The target, Sjogrens syndrome scleroderma autoantigen 1 from a Nitrososphaeria archaeon, was represented by this sequence: MSEDNYMKRMTDALRSGAKMLSEHCPICGSPIFEIKEELWCLRCNKRIVKVRSDEEVGSALSVYTLMNTASIIAVKIEELTILLSRAVEVDEVRKLSEALEVLLKTLEQTLKVRKLLKEEN

The starting design was a 63-residue minibinder: NRVVELPDGTLIARLRKPGLPANLQENPAEKDDEELAEIVAAAMRRAYGLPPDTPVYPPRRRQ

Predicted starting complex, target first:
């Protein structure tokens, strides 16, 4: 009843121009598909990031974690900026400005660390 | 070999160096679903080292 139709996803991908690679999913063993420069296991329905060695798995995890952190920080900066644009009380303006300063510093550090990790590989 | 799964479901893994791509031969957009399913099944058999006519679909459960 809840059986997953992964074969349909794979055949639909082929019809749409995806490349079926000779490499296979490290979890389920099904063929990996390249779709718009991304690698996918369509049986697990998961995106795959390929690395050259087992040591690079840890570095790649850190890069992806930092990408997510940077995205969250950017959304918070936008939200606080909107609040700042509407604020008129001096105390509220000060609190929002201080929070924005911290978020901007955190974002800068996150991007610096991410860049360093990508350059080592 | 080592595999890491991120919270969003993305897998980070070392894959073997690519061999030759699975051979589609012709226009996949013109093939029906059964023909494409057999192309995928043949690729799975090669990846698993299975004989050419081995079923590779999971058995259907009756519940």
């Amino acid at each position: 009843m809840s059986e997953d139709n992964y074969m349909k996803r794979m055949t639909d991908a082929l019809r749409s121009g995806a490349k079926m690679l000779s490499e296979h999913c490290p979890i389920c063993g099904s063929p990996i598909f390249e779709i718009k420069e991304e690698l996918w296991c369509l049986r697990c329905n998961k995106r795959i990031v390929k690395v050259r060695s087992d040591e690079e798995v840890g570095s790649a995890l850190s890069v992806y974690t930092l990408m997510n952190t940077a995205s969250i920080i950017a959304v918070k900066i936008e939200e606080l900026t909107i609040l700042l644009s509407r604020a008129v009380e001096v105390d509220e303006v000060r609190k929002l400005s201080e929070a924005l300063e911290v978020l901007l510093k955190t974002l800068e550090q996150t991007l610096k660390v991410r860049k360093l990790l990508k350059e080592e590989n | 070999n080592r595999v890491v799964e991120l919270p969003d479901g993305t897998l980070i893994a070392r894959l073997r160096k690519p061999g030759l791509p699975a051979n589609l031969q012709e226009n996949p957009a013109e093939k029906d679903d059964e023909e494409l399913a057999e192309i995928v099944a043949a690729a799975m058999r090669r990846a698993y080292g299975l004989p050419p006519d081995t079923p590779v679909y999971p058995p259907r459960r009756r519940q």

The site spanned a strand edge and neighbouring helices. Binder Leu11 and Ala13 paired through backbone hydrogen bonds with target Arg47, Val49 and Val51, while binder Val4, Leu6 and Ile12 lay against the target helix bearing Val57, Ala60, Leu61 and Tyr64. The binder's second helix covered a largely nonpolar surface around target Met7, Met10, Leu14 and Met20. All structures, and all gains, losses and neutral effects described here, were computed rather than measured.

The first variant combined p.Pro18Gly and p.Leu36Val. Binder Pro18, in a loop, had grazed target Ser22, and binder Leu36, in the second helix, had rested on target Thr11, Leu14 and Arg15. Predicted affinity increased, and this became the running best. Valine kept the same partners, while binder Arg16, Gly18 and Gly19 gained backbone hydrogen bonds to target Ser22 or His24. Removing proline may have helped by freeing a backbone amide, although neither substitution was tested alone.

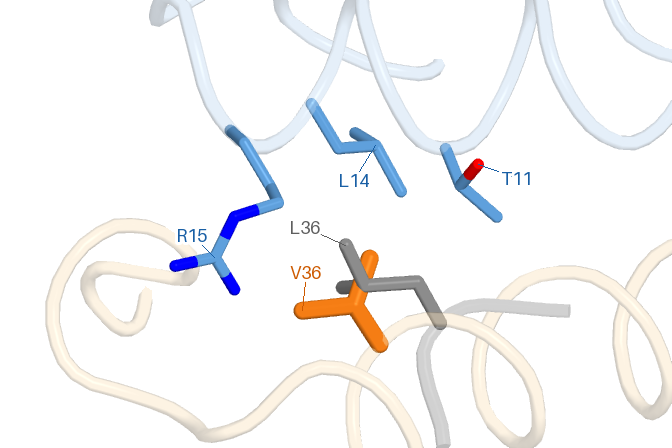
Binder p.Leu36Val is shown with target Thr11, Leu14 and Arg15 (old side chain gray, new one orange, target blue). Dashes in these pictures mark polar contacts in a single prediction; the discussion ignores those that don't recur across predictions.

Next came p.Arg2Trp, p.Ala22Thr and p.Asp33Gln. Binder Arg2 had touched target Asp54 and Val57, binder Ala22 had no stable partner, and binder Asp33 had formed a salt bridge with target Arg15. Predicted affinity decreased sharply. The binder could not be placed reliably, so no contacts were available to explain the loss.

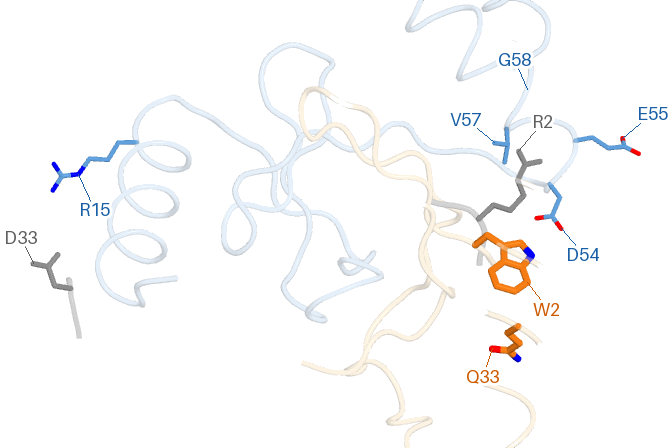
Substitutions p.Arg2Trp and p.Asp33Gln appear with target Arg15, Asp54 and Val57.

Variant 3 carried p.Asn23Arg, p.Lys31His and p.Val36Glu. Binder Asn23 had made no lasting contact, binder Lys31 had a backbone hydrogen bond to target Arg15, and binder Val36 had touched target Thr11, Leu14 and Arg15. The set was expected to help and was carried forward. In a shifted pose, binder Glu36 formed a salt bridge with target Arg15, replacing that of binder Asp33, and binder Ile39 reached target Leu14 and Arg15. These gains may have outweighed the lost hydrogen bond and the like charges of binder Arg23 and nearby target Arg43.

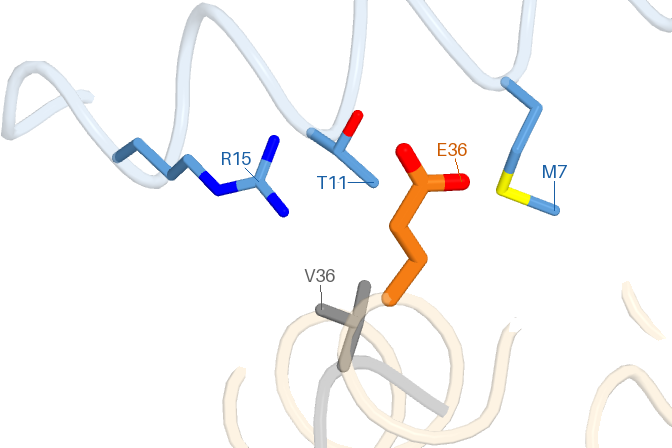
Substitution p.Val36Glu is shown with target Met7, Thr11 and Arg15, the old binder overlaid on the new pose.

Variant 4 introduced p.Arg16Lys, p.Lys17Ile and p.Val40Gly. The loop arginine had bonded to the backbone of target His24, the lysine had brushed target Ser22 and Glu23, and the helical valine had covered target Met7 and Met10. Predicted affinity decreased greatly. The backbone bond survived and the isoleucine met target Ser22, but binder Gly40 lost contact and the pose moved. Glycine plausibly both removed hydrophobic packing and weakened the helix.

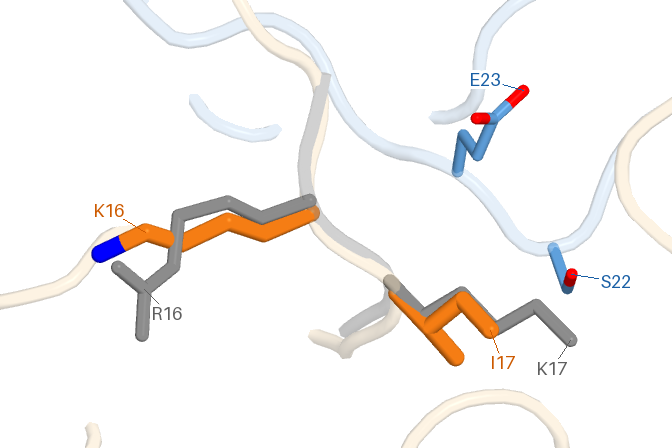
Substitutions p.Arg16Lys and p.Lys17Ile appear with target Ser22 and Glu23.

In variant 5, p.Pro7Ser, p.Thr10Val and p.Arg23Glu replaced an unengaged loop proline, a strand threonine hydrogen-bonded to target Arg47, and the arginine near target Arg43. Predicted affinity was essentially unchanged, and the running best stood. Binder Val10 still lay against target Arg47, while the serine and glutamate had no regular partners. The lost bond and relieved repulsion may have been minor, or may have cancelled.

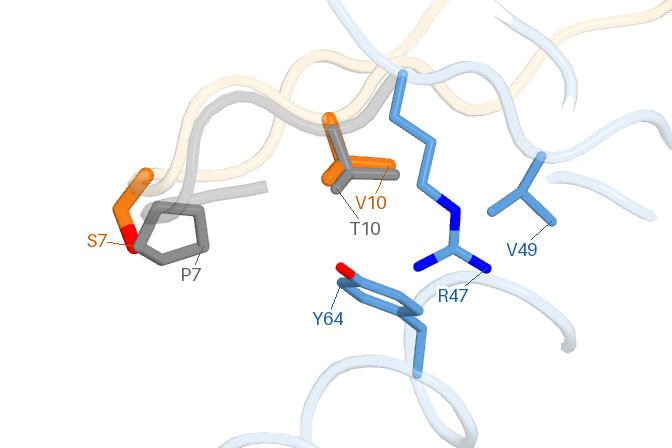
Target Arg47, Val49 and Tyr64 are drawn with p.Thr10Val and p.Pro7Ser.

Variant 6 comprised p.Leu6Met, p.Arg23Tyr and p.Ala47Ser. The strand leucine had touched target Tyr64, the arginine had neighboured target Arg43, and the helical alanine had sat on target Met20 and Leu21. These changes were expected to hurt. Yet the methionine added target Leu61, the tyrosine hydrogen-bonded to target Ser30 and leaned on Arg43, and the serine kept alanine's partners. The contacts did not explain the decrease.

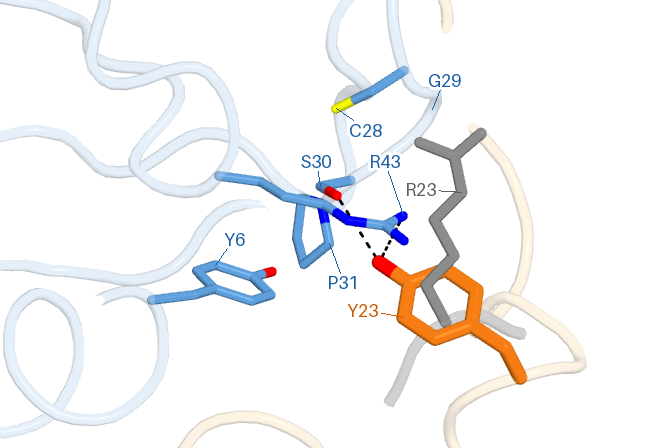
Substitution p.Arg23Tyr is shown with target Tyr6, Ser30, Pro31 and Arg43.

Variant 7 joined p.Leu11Ile and p.Ile12Val, in the paired strand, with p.Ala47Gly. The leucine had contacted target Lys46 and Ile48, the isoleucine target Val57 and Ala60, and the alanine target Met20 and Leu21. The predicted effect was neutral. Binder Ile11 preserved the strand pairing and added target Ile27, binder Val12 exchanged target Val57 for Val51, and the glycine made only glancing contact. The strand apparently tolerated similar hydrophobic residues.

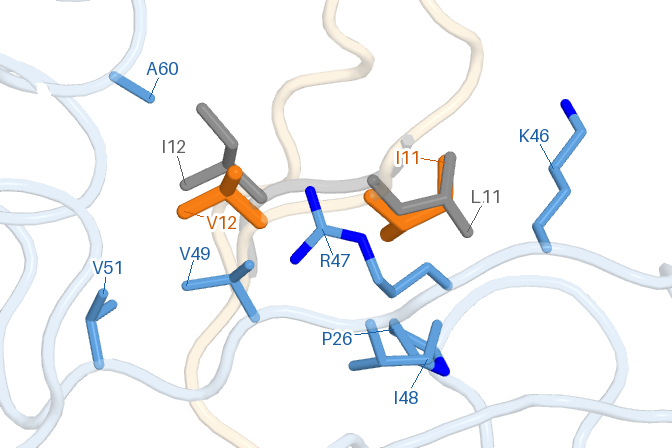
Substitutions p.Leu11Ile and p.Ile12Val appear with target Lys46, Ile48, Val51 and Ala60.

Variant 8 paired p.Arg2Pro with p.Pro7Ser. Of these loop residues, only the arginine had engaged the target, at Asp54 and Val57. Predicted affinity stayed about level. Binder Pro2 retained target Asp54 alone and binder Ser7 remained free, suggesting that a positive charge at position 2 was dispensable.

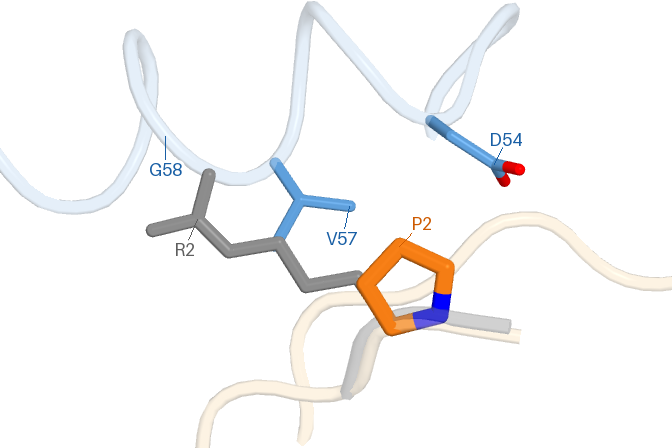
Target Asp54, Val57 and Gly58 are drawn with p.Arg2Pro.

Variant 9 repeated p.Arg2Pro alongside p.Arg23Ala, near target Arg43, and p.Ile39Leu, where the helical isoleucine had met target Leu14 and Arg15. It was expected neither to help nor to hurt. Binder Leu39 settled against target Thr11 and Leu14, and binder Ala23 scarcely reached target Arg43. Leucine probably supplied comparable nonpolar packing.

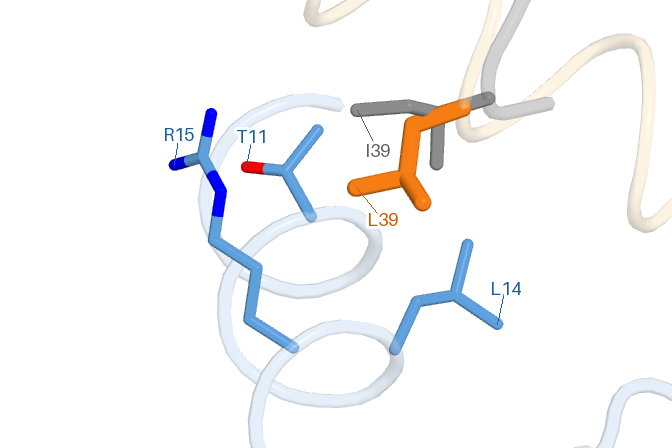
Substitution p.Ile39Leu is shown with target Thr11, Leu14 and Arg15.

Variant 10 contained p.Leu6Ser, p.Arg16Thr and p.Glu36Leu. The leucine had rested on target Tyr64, the arginine had bonded to the backbone of target His24, and the glutamate had engaged target Thr11 and Arg15. A large decrease in predicted affinity followed. The backbone bond persisted, but binder Ser6 lost target Tyr64, binder Leu36 could not form the salt bridge, and binder Ile39 lost its packing as the pose shifted. Both lost hydrophobic contact and lost charge pairing may have contributed.

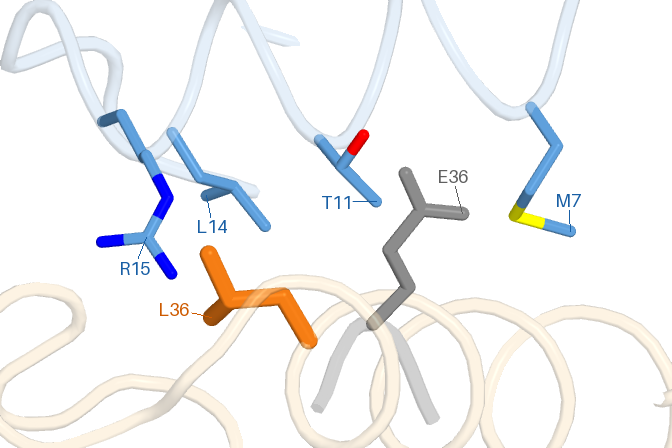
Substitution p.Glu36Leu appears with target Met7, Thr11, Leu14 and Arg15.

In variant 11, p.Lys17Leu and p.Arg23Ala removed a lysine that had skimmed target Ser22 and Glu23 and the arginine beside target Arg43. Predicted affinity hardly moved. Binder Leu17 lay against target Glu23, and the alanine again removed the like-charge pairing without benefit, implying that this repulsion cost little.

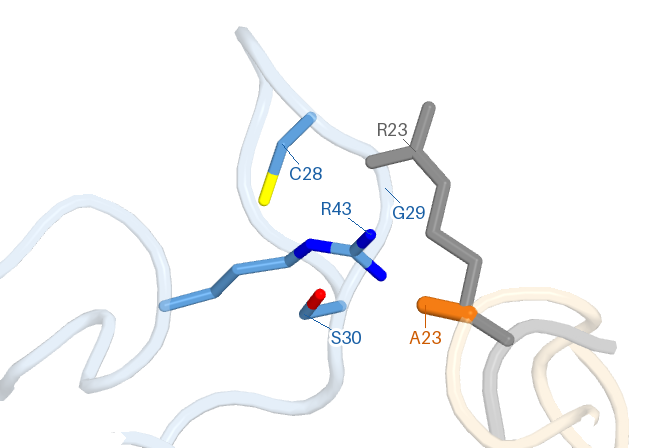
Target Cys28, Gly29, Ser30 and Arg43 are drawn with p.Arg23Ala.

Variant 12 combined p.Val3Asp and p.Thr10Met. Binder Val3 had touched target Pro26, and binder Thr10 had hydrogen-bonded to target Arg47. The pair was expected to hurt, leaving variant 3 as the running best. The methionine spread over target Arg47, Val49 and Tyr64 without that bond, and the aspartate largely withdrew from target Pro26. Because the bond had been lost harmlessly in variant 5, a charge beside the nonpolar proline or methionine's bulk seemed likelier causes.

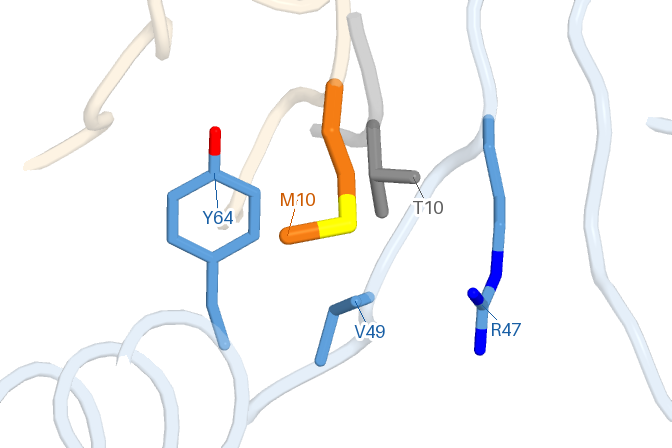
Substitution p.Thr10Met is shown with target Arg47, Val49 and Tyr64.

Variant 13 introduced p.Asn27Leu and p.Pro28Leu in the binder's first helix and p.Asp32Glu in the following loop. None of the old residues had been in steady contact with the target. Predicted affinity increased, giving a new running best. Binder Leu27 reached target Glu3, Tyr6 and Met7, binder Leu28 also met target Met7, and binder Glu32 stayed unengaged. Added nonpolar coverage and removal of a helical proline were both plausible reasons.

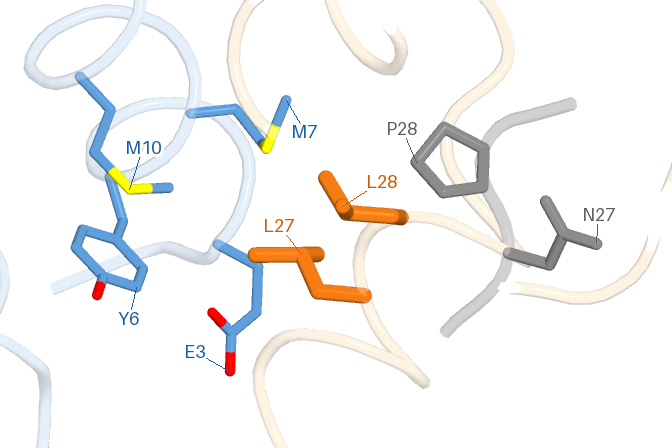
Substitutions p.Asn27Leu and p.Pro28Leu appear with target Glu3, Tyr6, Met7 and Met10, the old binder overlaid on the new pose.

Variant 14 carried p.Arg2Glu, p.Leu11Lys and p.Leu15Gln. Binder Arg2 had touched target Asp54 and Val57, binder Leu11 had paired with the target strand, and binder Leu15 had nestled among target Glu23, Pro26, Ile48 and Lys50. Predicted affinity decreased steeply. In an altered pose, the glutamate disengaged, the lysine lost the backbone pairing, and the glutamine hydrogen-bonded to target Glu23 but left Pro26 and Ile48. Polar side chains probably suited the surface around target Ile48 poorly.

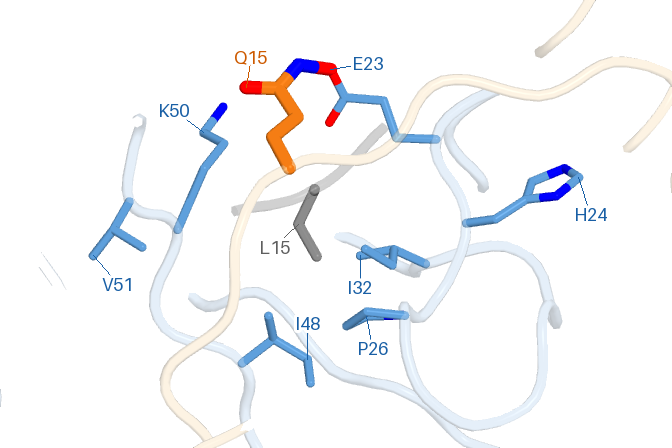
Target Glu23, Pro26, Ile48 and Lys50 are drawn with p.Leu15Gln.

Variant 15 comprised p.Arg14Lys, p.Arg16Asn and p.Leu27Val. The old residues had contacted, respectively, target Val51 to Ser53, the backbone of target His24, and target Glu3, Tyr6 and Met7. No appreciable change in affinity was predicted. The lysine lost target Val51 and a hydrogen bond to target Arg52, and the valine lost target Tyr6. The asparagine kept the backbone bond, which evidently needed no particular side chain.

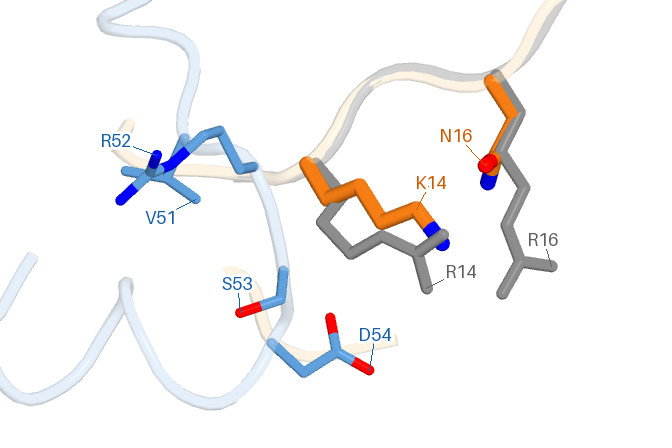
Substitutions p.Arg14Lys and p.Arg16Asn appear with target Val51, Arg52, Ser53 and Asp54.

In variant 16, p.Asn1Lys and p.Gly9Asp replaced a terminal asparagine that had grazed target Asp54 and a glycine, opening the second strand, that had brushed target Lys46 and Arg47. They were expected to hurt considerably. Neither new residue held a contact, the pose shifted, and binder Val3 and Leu6 left target Pro26 and Tyr64, respectively. Glycine may have permitted a tight turn that aspartate strained, although its role was not isolated.

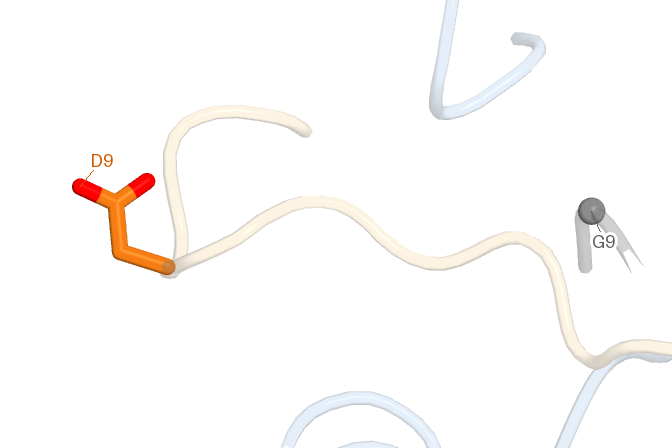
Substitution p.Gly9Asp is shown with the old binder overlaid on the new pose and no target residue near enough to draw.

Variant 17 combined p.Asn1Gln and p.Arg2Pro, both near target Asp54, with p.Leu27Ala, where leucine had covered target Glu3, Tyr6 and Met7. Predicted affinity remained similar. The alanine only skimmed target Glu3, which gained a salt bridge with binder Arg23. Either the leucine's packing was dispensable or the new bridge compensated.

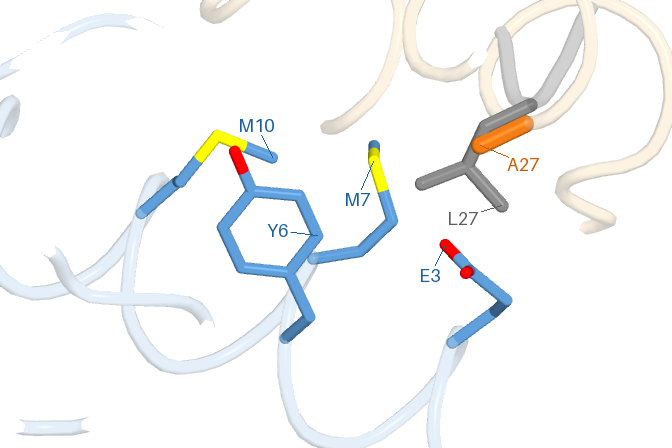
Target Glu3, Tyr6, Met7 and Met10 are drawn with p.Leu27Ala.

Variant 18 joined the same p.Leu27Ala to p.Glu36Val and p.Ile39Phe. In the running best, binder Glu36 had touched only target Thr11, and binder Ile39 had met target Leu14 and Arg15. The expected effect was neutral. Valine kept target Thr11, phenylalanine spanned target Thr11, Leu14 and Arg15, and binder Arg23 again bridged to target Glu3. This helix face apparently accepted an aromatic ring and did not require glutamate.

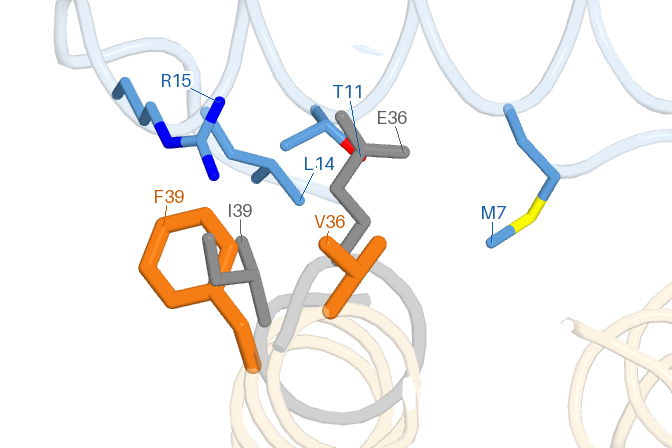
Substitutions p.Ile39Phe and p.Glu36Val appear with target Met7, Thr11, Leu14 and Arg15.

The overall best was variant 13, with predicted affinity far above that of the start. It carried p.Pro18Gly, p.Asn23Arg, p.Asn27Leu, p.Pro28Leu, p.Lys31His, p.Asp32Glu and p.Leu36Glu, giving this sequence: NRVVELPDGTLIARLRKGGLPARLQELLAEHEDEEEAEIVAAAMRRAYGLPPDTPVYPPRRRQ

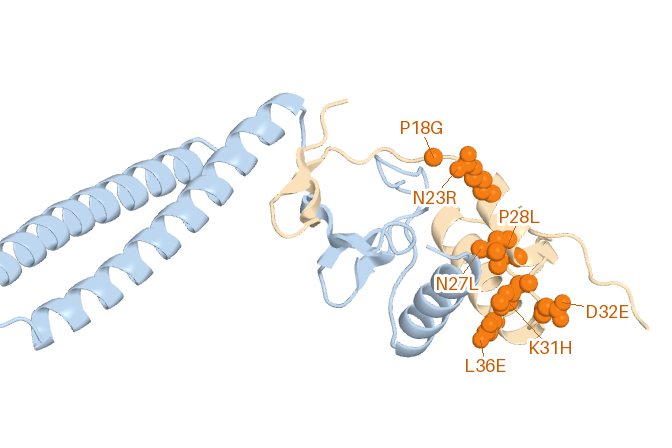
The whole final complex is shown with the target pale blue, the binder pale orange and side chains differing from the start as orange spheres.

Although substitutions were always tested in groups, the predictions favored a binder that combined backbone pairing with hydrophobic coverage. Binder positions 11 and 13 carried the strand pairing, supported by aliphatic residues at 11 and 15 around target Ile48, at 3 against target Pro26, and at 4, 6 and 12 along the target helix from Val57 to Tyr64. Glycine was favored at binder position 18, where the loop bonded to the target backbone, and probably at 9. Around target Met7, Met10 and Leu14, the predictions favored binder Leu28, Val40 and a sizeable hydrophobic residue at 39. Binder positions 2, 16, 23, 27 and 36 each tolerated some change in chemistry. The changes to avoid, judging from the variants with lower predicted affinity, were polar or charged residues at binder positions 3, 6, 11 and 15, aspartate at 9 and glycine at 40.